# A nanobody against a putative PIN family toxin

The starting design was a nanobody modelled against a putative PIN family toxin from a toxin-antitoxin system of the PVC group of bacteria. Every structure and binding outcome here was predicted, and none was measured.

Target sequence: MKQLPRIVIDTNVFLSALRSRQGASSKLLSQVGDKRFVTCISAPLIFEYEATAKREQRPKKPAEKDIDDILDYLCAVGEAVKTSYLWRPMAKDPQDEMLVELAVAGGCGRIITFNKRDLPDVGRIGIKLQTPKEFLMEMEK

Starting nanobody: QVQLVESGGGLVQAGGSLRLSCAASGFTEPILRMAWYRQAPGKEREWVAAIIVSSGSTKYADSVKGRFTISRDNAKNTVYLQMNSLKPEDTAVYYCYVLSWGSYWGQGTQVTVSA

Computed backbone of the complex, before any changes:
């Protein structure tokens, strides 16, 4: 039996799906819960999604009720992971540190993000950084 | 243009059954979740059942669990609500709901359950 990929989705990918609803980010998020992969979430990550999406000021921002419904969807289809406090941070941004902590705690081999350059070198601990498009293409092979 | 069209409502005796349908068309964005809500006169609209498109997972309100079944057609963007063992308190306008990076509502179909 092939082990399913386990992933963490960065907030910038979630926001991208809200802005470009026919793109790779939207396609990926619509497939969370598909039996081909597991998506790990944590309370801090969901709070960041909520805060960032509701705070963003742009044309055609989704209503707060719609953001709530989308987050409820992600909580229903994602695998909840309890994160522990990191003793020594790996990332220079506390929000990126939270993302790495979730990936480690959830046994996730992949973080899906547009921000590959600013994350620490997580390859040393076996975590691959991919864009939504890169991950989706890998799933198609 | 997005359209949600409900059908299958009507008048039925207590203990009877009805099957509601909601045909979803015009979506160019992925559909995340489909659901049924209902609203009795003078009451708040309430959630009844939901199905998650990616996983096929279903959830039900406690008041309908074991009596109602939500399902989707494999070949169509059509969601169904099979309602069995109907009670007078199930009388309401039933609304189709689709979550697709925004909320979409049908016009509603009346279900009336006589004692």
């Amino acid at each position: 039996m092939k082990q399913l990929p386990r992933i963490v989705i960065d907030t910038n990918v979630f926001l991208s799906a809200l802005r470009s609803r026919q793109g790779a980010s939207s396609k990926l998020l619509s497939q969370v819960g598909d039996k081909r992969f597991v998506t790990c979430i944590s309370a801090p990550l969901i709070f960041e999604y909520e805060a960032t999406a509701k705070r963003e000021q742009r044309p055609k921002k989704p209503a707060e009720k719609d953001i709530d419904d989308i987050l409820d969807y992600l909580c229903a289809v994602g695998e909840a992971v309890k994160t522990s406090y990191l003793w020594r941070p790996m990332a220079k941004d506390p929000q990126d540190e939270m993302l790495v902590e979730l990936a480690v705690a959830g046994g996730c081999g992949r973080i899906i993000t547009f921000n590959k350059r600013d994350l620490p070198d997580v390859g040393r601990i076996g975590i691959k950084l991919q864009t939504p498009k890169e991950f989706l293409m890998e799933m198609e092979k | 243009q997005v359209q949600l069209v409900e059908s299958g409502g009507g008048l039925v005796q207590a203990g009877g059954s009805l099957r509601l349908s909601c045909a979803a068309s015009g979506f160019t964005e992925p559909i995340l979740r489909m659901a049924w809500y209902r609203q009795a006169p003078g009451k708040e609209r309430e959630w009844v059942a939901a199905i998650i498109v990616s996983s096929g997972s279903t959830k039900y309100a406690d008041s309908v669990k074991g009596r109602f079944t939500i399902s989707r057609d494999n070949a169509k963007n059509t969601v169904y609500l099979q309602m069995n063992s109907l009670k007078p308190e199930d009388t309401a306008v039933y609304y189709c709901y689709v979550l697709s990076w925004g909320s979409y509502w049908g016009q509603g179909t009346q279900v009336t359950v006589s004692a």

Residues are numbered sequentially along each chain, without an antibody numbering scheme.

The nanobody sat on a largely helical surface. Its CDR3 placed W101 among target residues A17, L18, R21, S26, L29 and I70, with L99 alongside, while Y97 and S103 hydrogen-bonded to the target's D69 and D66. CDR1 reached from target R21 and Q22 across S30 to Y73. CDR2 covered target Y73, V77 and the stretch from Q31 to G33. Each mutant was compared with the baseline, the best design up to that point.

## S54T and Y97I

The first mutant paired S54T in CDR2 with Y97I in CDR3, and computed binding went down sharply. S54 had rested against target Q31 and hydrogen-bonded to the backbone of V32, while Y97 had bonded to target D69. The mutant had no reliable pose. Threonine adds a methyl group and isoleucine has no hydroxyl, so either mutation could have been responsible.

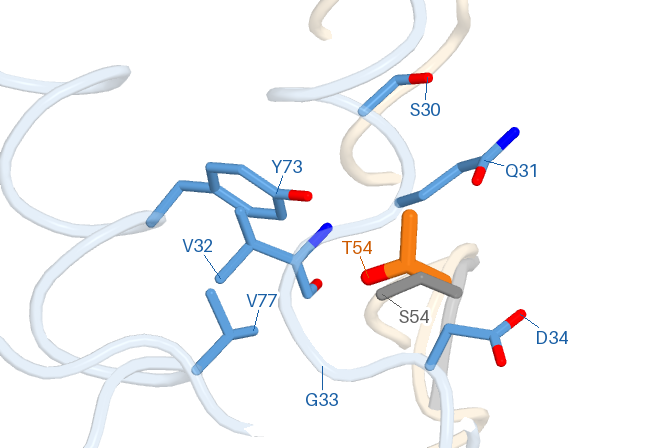
S54T laid onto the baseline pose near target Q31, V32 and G33, with the old side chain gray, the new one orange and target residues blue. Each close-up shows one of several predicted models, with close polar atoms joined by dashes; the text follows the consensus of the predictions, so the two can differ.

## L99F

L99F in CDR3 was computed to be strongly unfavorable. The leucine had packed against D69 and I70 on a target helix, and with phenylalanine the complex could not be modelled with confidence. A broad, rigid ring may have fitted that spot less well.

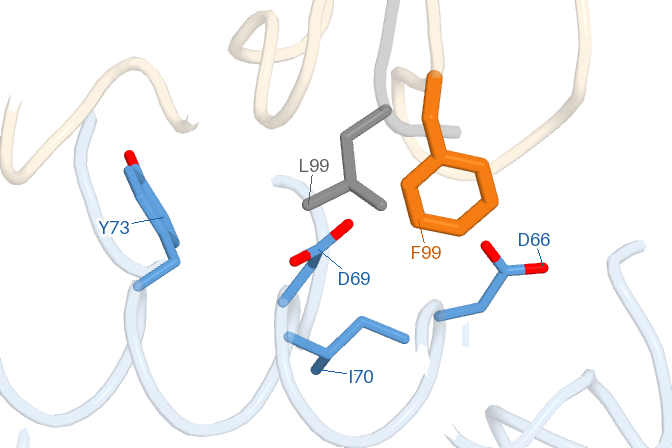
L99F beside target D66, D69, I70 and Y73.

## S103N

With S103N, also in CDR3, computed binding fell steeply. The serine had hydrogen-bonded to target D66, and the mutant found no convincing placement. Asparagine can also donate hydrogen bonds, but its longer reach perhaps spoiled the geometry.

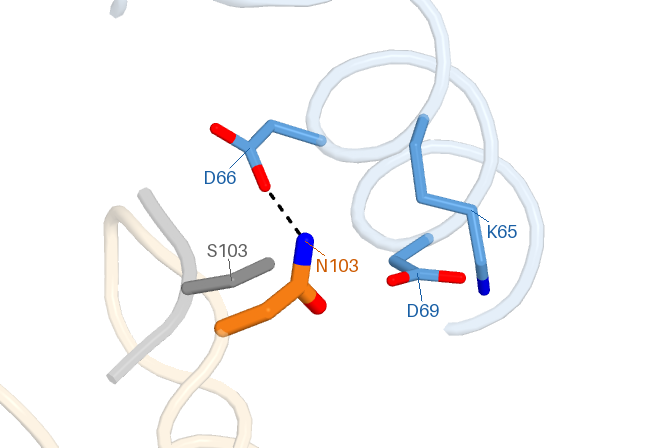
S103N near target K65, D66 and D69.

## W101F

W101F raised computed binding. Phenylalanine gave up tryptophan's contact with target L18 and its hydrogen bond to S26. It still packed against A17, R21, S26, L29 and I70 and kept the backbone hydrogen bond to R21. The lost contacts did not explain the gain, though a smaller ring may have settled more easily into this partly hydrophobic pocket. This mutant became the baseline.

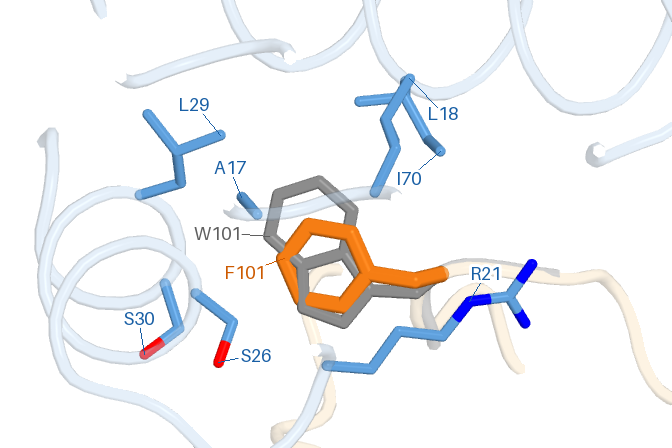
W101F among target A17, L18, R21, S26, L29 and I70.

## S100R

Next door, S100R sent computed binding far down. The serine had only grazed target I70, yet the arginine mutant had no dependable pose. Wedged in sequence between two packing residues, this position may have tolerated little extra bulk.

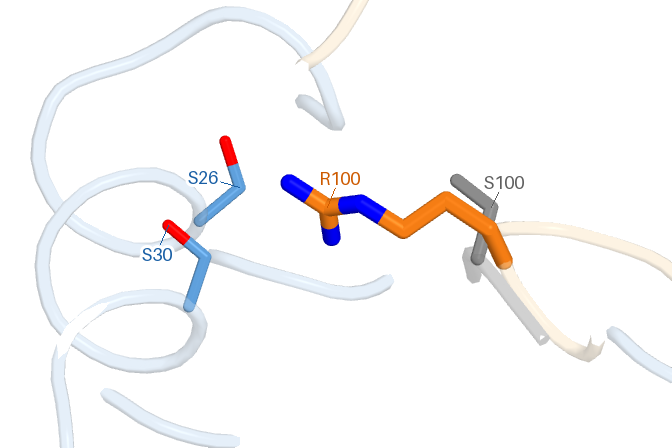
S100R superimposed on the baseline pose, with target S26 and S30.

## E29G and R33V

Together, E29G and R33V in CDR1 were computed to be favorable. In the baseline, E29 had packed against target R21 and formed a salt bridge with it, whereas glycine hardly reached it. The binder's R33 had made no consistent contact, and valine brushed target Y73. Elsewhere, binder Y104 gained a hydrogen bond to R21.

The salt bridge thus appeared dispensable in this combination, but neither mutation could be credited alone. Both were carried forward.

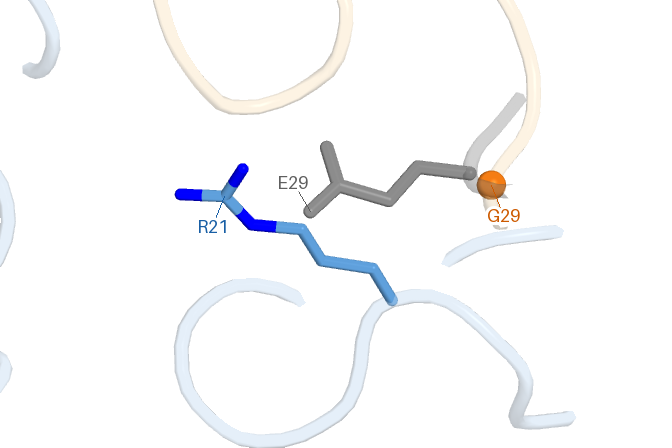
E29G next to target R21.

## F101D

For F101D, the computed result was a large drop in binding. The ring had lain against target A17, L29 and I70, along with R21 and S26, and no trustworthy pose emerged without it. Aspartate probably failed to fill the pocket, and burying its charge would be costly even with an arginine nearby.

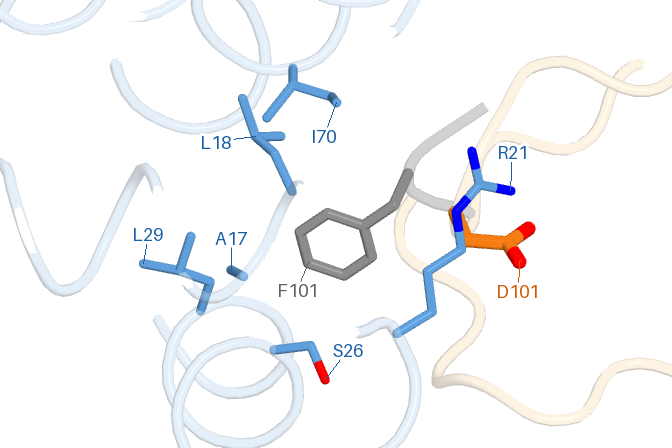
F101D overlaid on the baseline pose among target A17, R21, S26, L29 and I70.

## F101L

F101L was computed to be highly unfavorable. Of the phenylalanine's partners, leucine packed only against target R21, and the backbone hydrogen bond disappeared. Farther away, binder T28, L32 and S55 lost their packing against target Q22, I70 and G33, respectively. Hydrophobicity alone seemed insufficient here: the two residues that held this pocket both had flat aromatic rings.

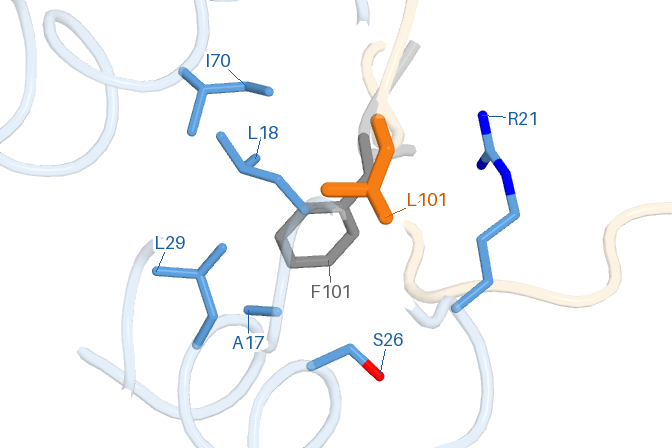
F101L with target A17, L18, R21, S26, L29 and I70.

## P30Y

Computed binding went up with P30Y in CDR1. Proline had touched target S26 and S30, and tyrosine kept both while extending to Q22 and K27. Binder S103 also gained a backbone hydrogen bond to target D66. The ring plausibly helped by covering more of the helix and its adjoining loop, where long polar side chains offer carbon atoms to pack against. P30Y joined the baseline.

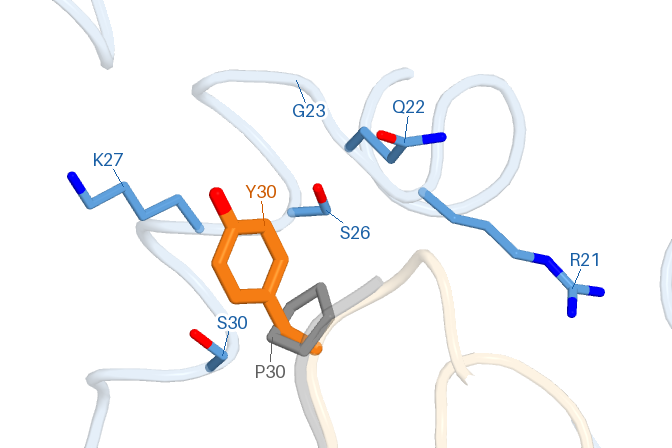
P30Y against target Q22, S26, K27 and S30.

## S100V

S100V lowered computed binding substantially. In this baseline the serine lightly touched target R21, and valine packed against it. Binder F101, however, lost its own packing against R21 and picked up L18, while S103 lost its backbone bond to target D66. As with arginine, a residue larger than serine may have disturbed the seating of CDR3.

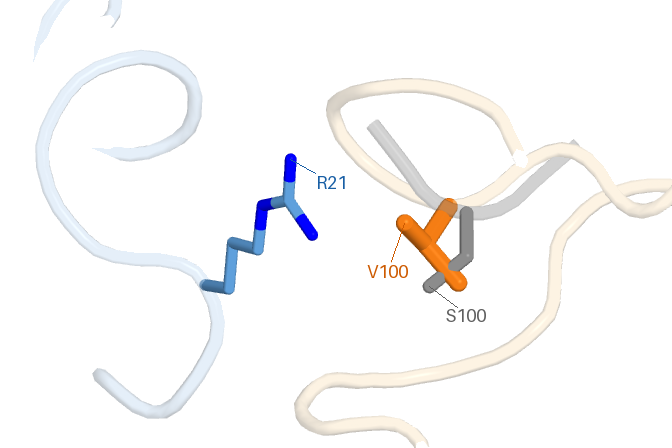
S100V beside target R21.

## L99R

The L99R mutant showed a severe fall in computed binding. Leucine's packing against target D69 and I70 gave way to an uncertain pose. Nearby aspartates might seem inviting for arginine, but the position apparently needed a compact nonpolar side chain against I70.

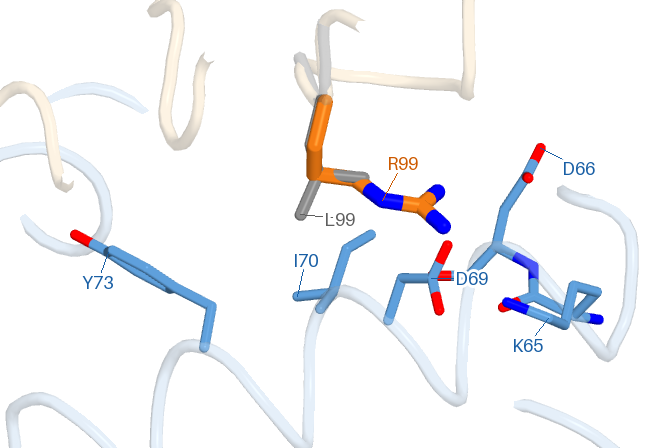
L99R placed on the baseline pose near target D66, D69, I70 and Y73.

## L99F on the current baseline

L99F, now alongside the accumulated mutations, was computed to be unfavorable, though less drastically than before. Phenylalanine kept leucine's contacts with target D69 and I70, but its neighbors suffered. Binder Y97 lost its hydrogen bond to D69, F101 its packing against A17, and S103 its backbone bond to D66. The ring seemed to fit only at the expense of the surrounding loop.

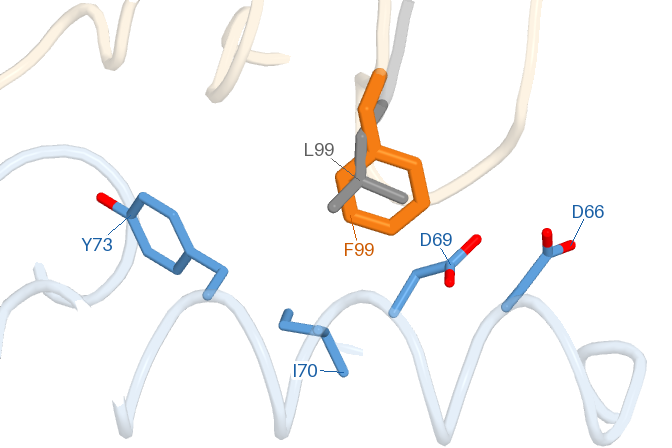
L99F with target D66, D69, I70 and Y73.

## L32I

L32I in CDR1 brought computed binding down a long way. Isoleucine retained leucine's contacts with target S30 and Y73 but lost I70. Binder I52 came off target V77, and S54 and Y97 lost their hydrogen bonds to V32 and D69. New contacts, from binder T28 to Q22, L99 to Y73 and S103 to D69, did not compensate. Moving the side chain's branch closer to the backbone probably shifted the whole interface.

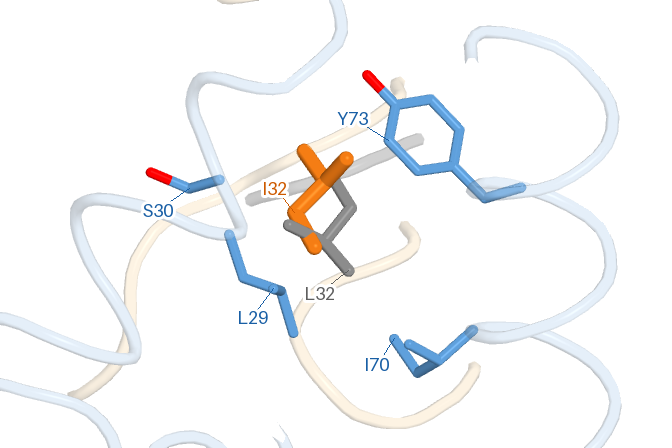
L32I among target L29, S30, I70 and Y73.

## T28N

T28N in CDR1 left computed binding essentially unchanged. Asparagine packed against target Q22 as threonine had and added a hydrogen bond to it. Such a bond at the rim may merely replace one to water. The baseline kept threonine.

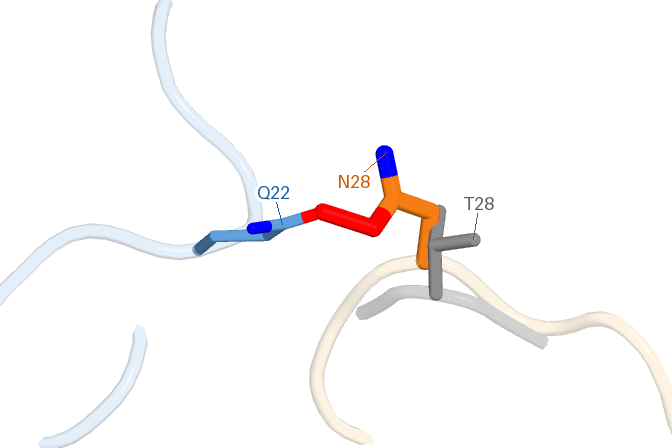
T28N next to target Q22.

## I52V

I52V in CDR2 was computed to be about neutral. Valine preserved isoleucine's packing against target Y73 and V77, suggesting that the extra carbon contributed little. The mutation was not carried forward.

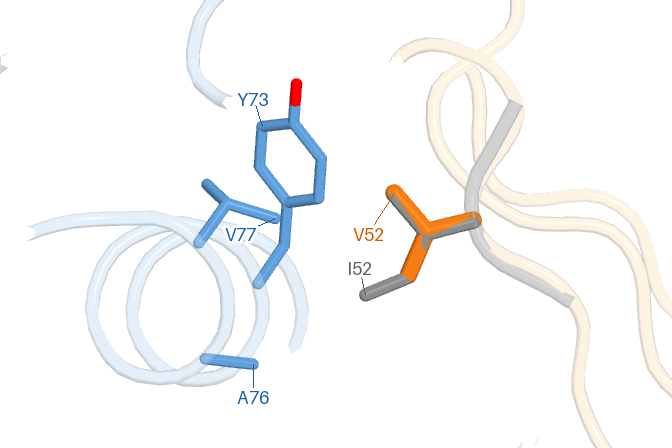
I52V near target Y73, A76 and V77.

## The final design

The best design combined E29G, P30Y, R33V and W101F. Its interface was confidently predicted, and its computed binding stood far above that of the start.

Final nanobody: QVQLVESGGGLVQAGGSLRLSCAASGFTGYILVMAWYRQAPGKEREWVAAIIVSSGSTKYADSVKGRFTISRDNAKNTVYLQMNSLKPEDTAVYYCYVLSFGSYWGQGTQVTVSA

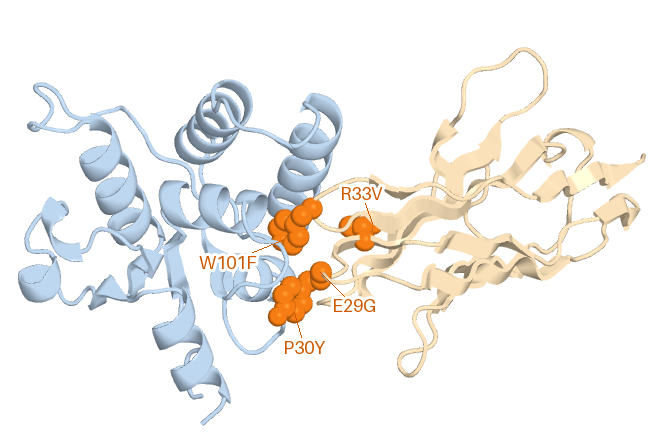
The final complex, with the target pale blue, the nanobody pale orange and the side chains that differ from the start as orange spheres.

## What this target wants from a binder

The predictions favored an aromatic ring at binder position 101, preferably phenylalanine, against target A17, R21, S26, L29 and I70. They favored leucines at 99 and 32, both reaching target I70, and tyrosine at 30 across target Q22, S26, K27 and S30. Around this core, binder Y97, S103 and Y104 hydrogen-bonded to target D69, D66 and R21, and S54 to the backbone of V32. Position 52 accepted isoleucine or valine, and position 28 threonine or asparagine. G29 and V33 were supported only as a pair.

The predictions argued against aspartate or leucine at 101, arginine or phenylalanine at 99, isoleucine at 32, enlarging the serines at 100 and 103, and combining S54T with Y97I. Overall, they favored a close fit of shape in the core, where even conservative mutations could be costly.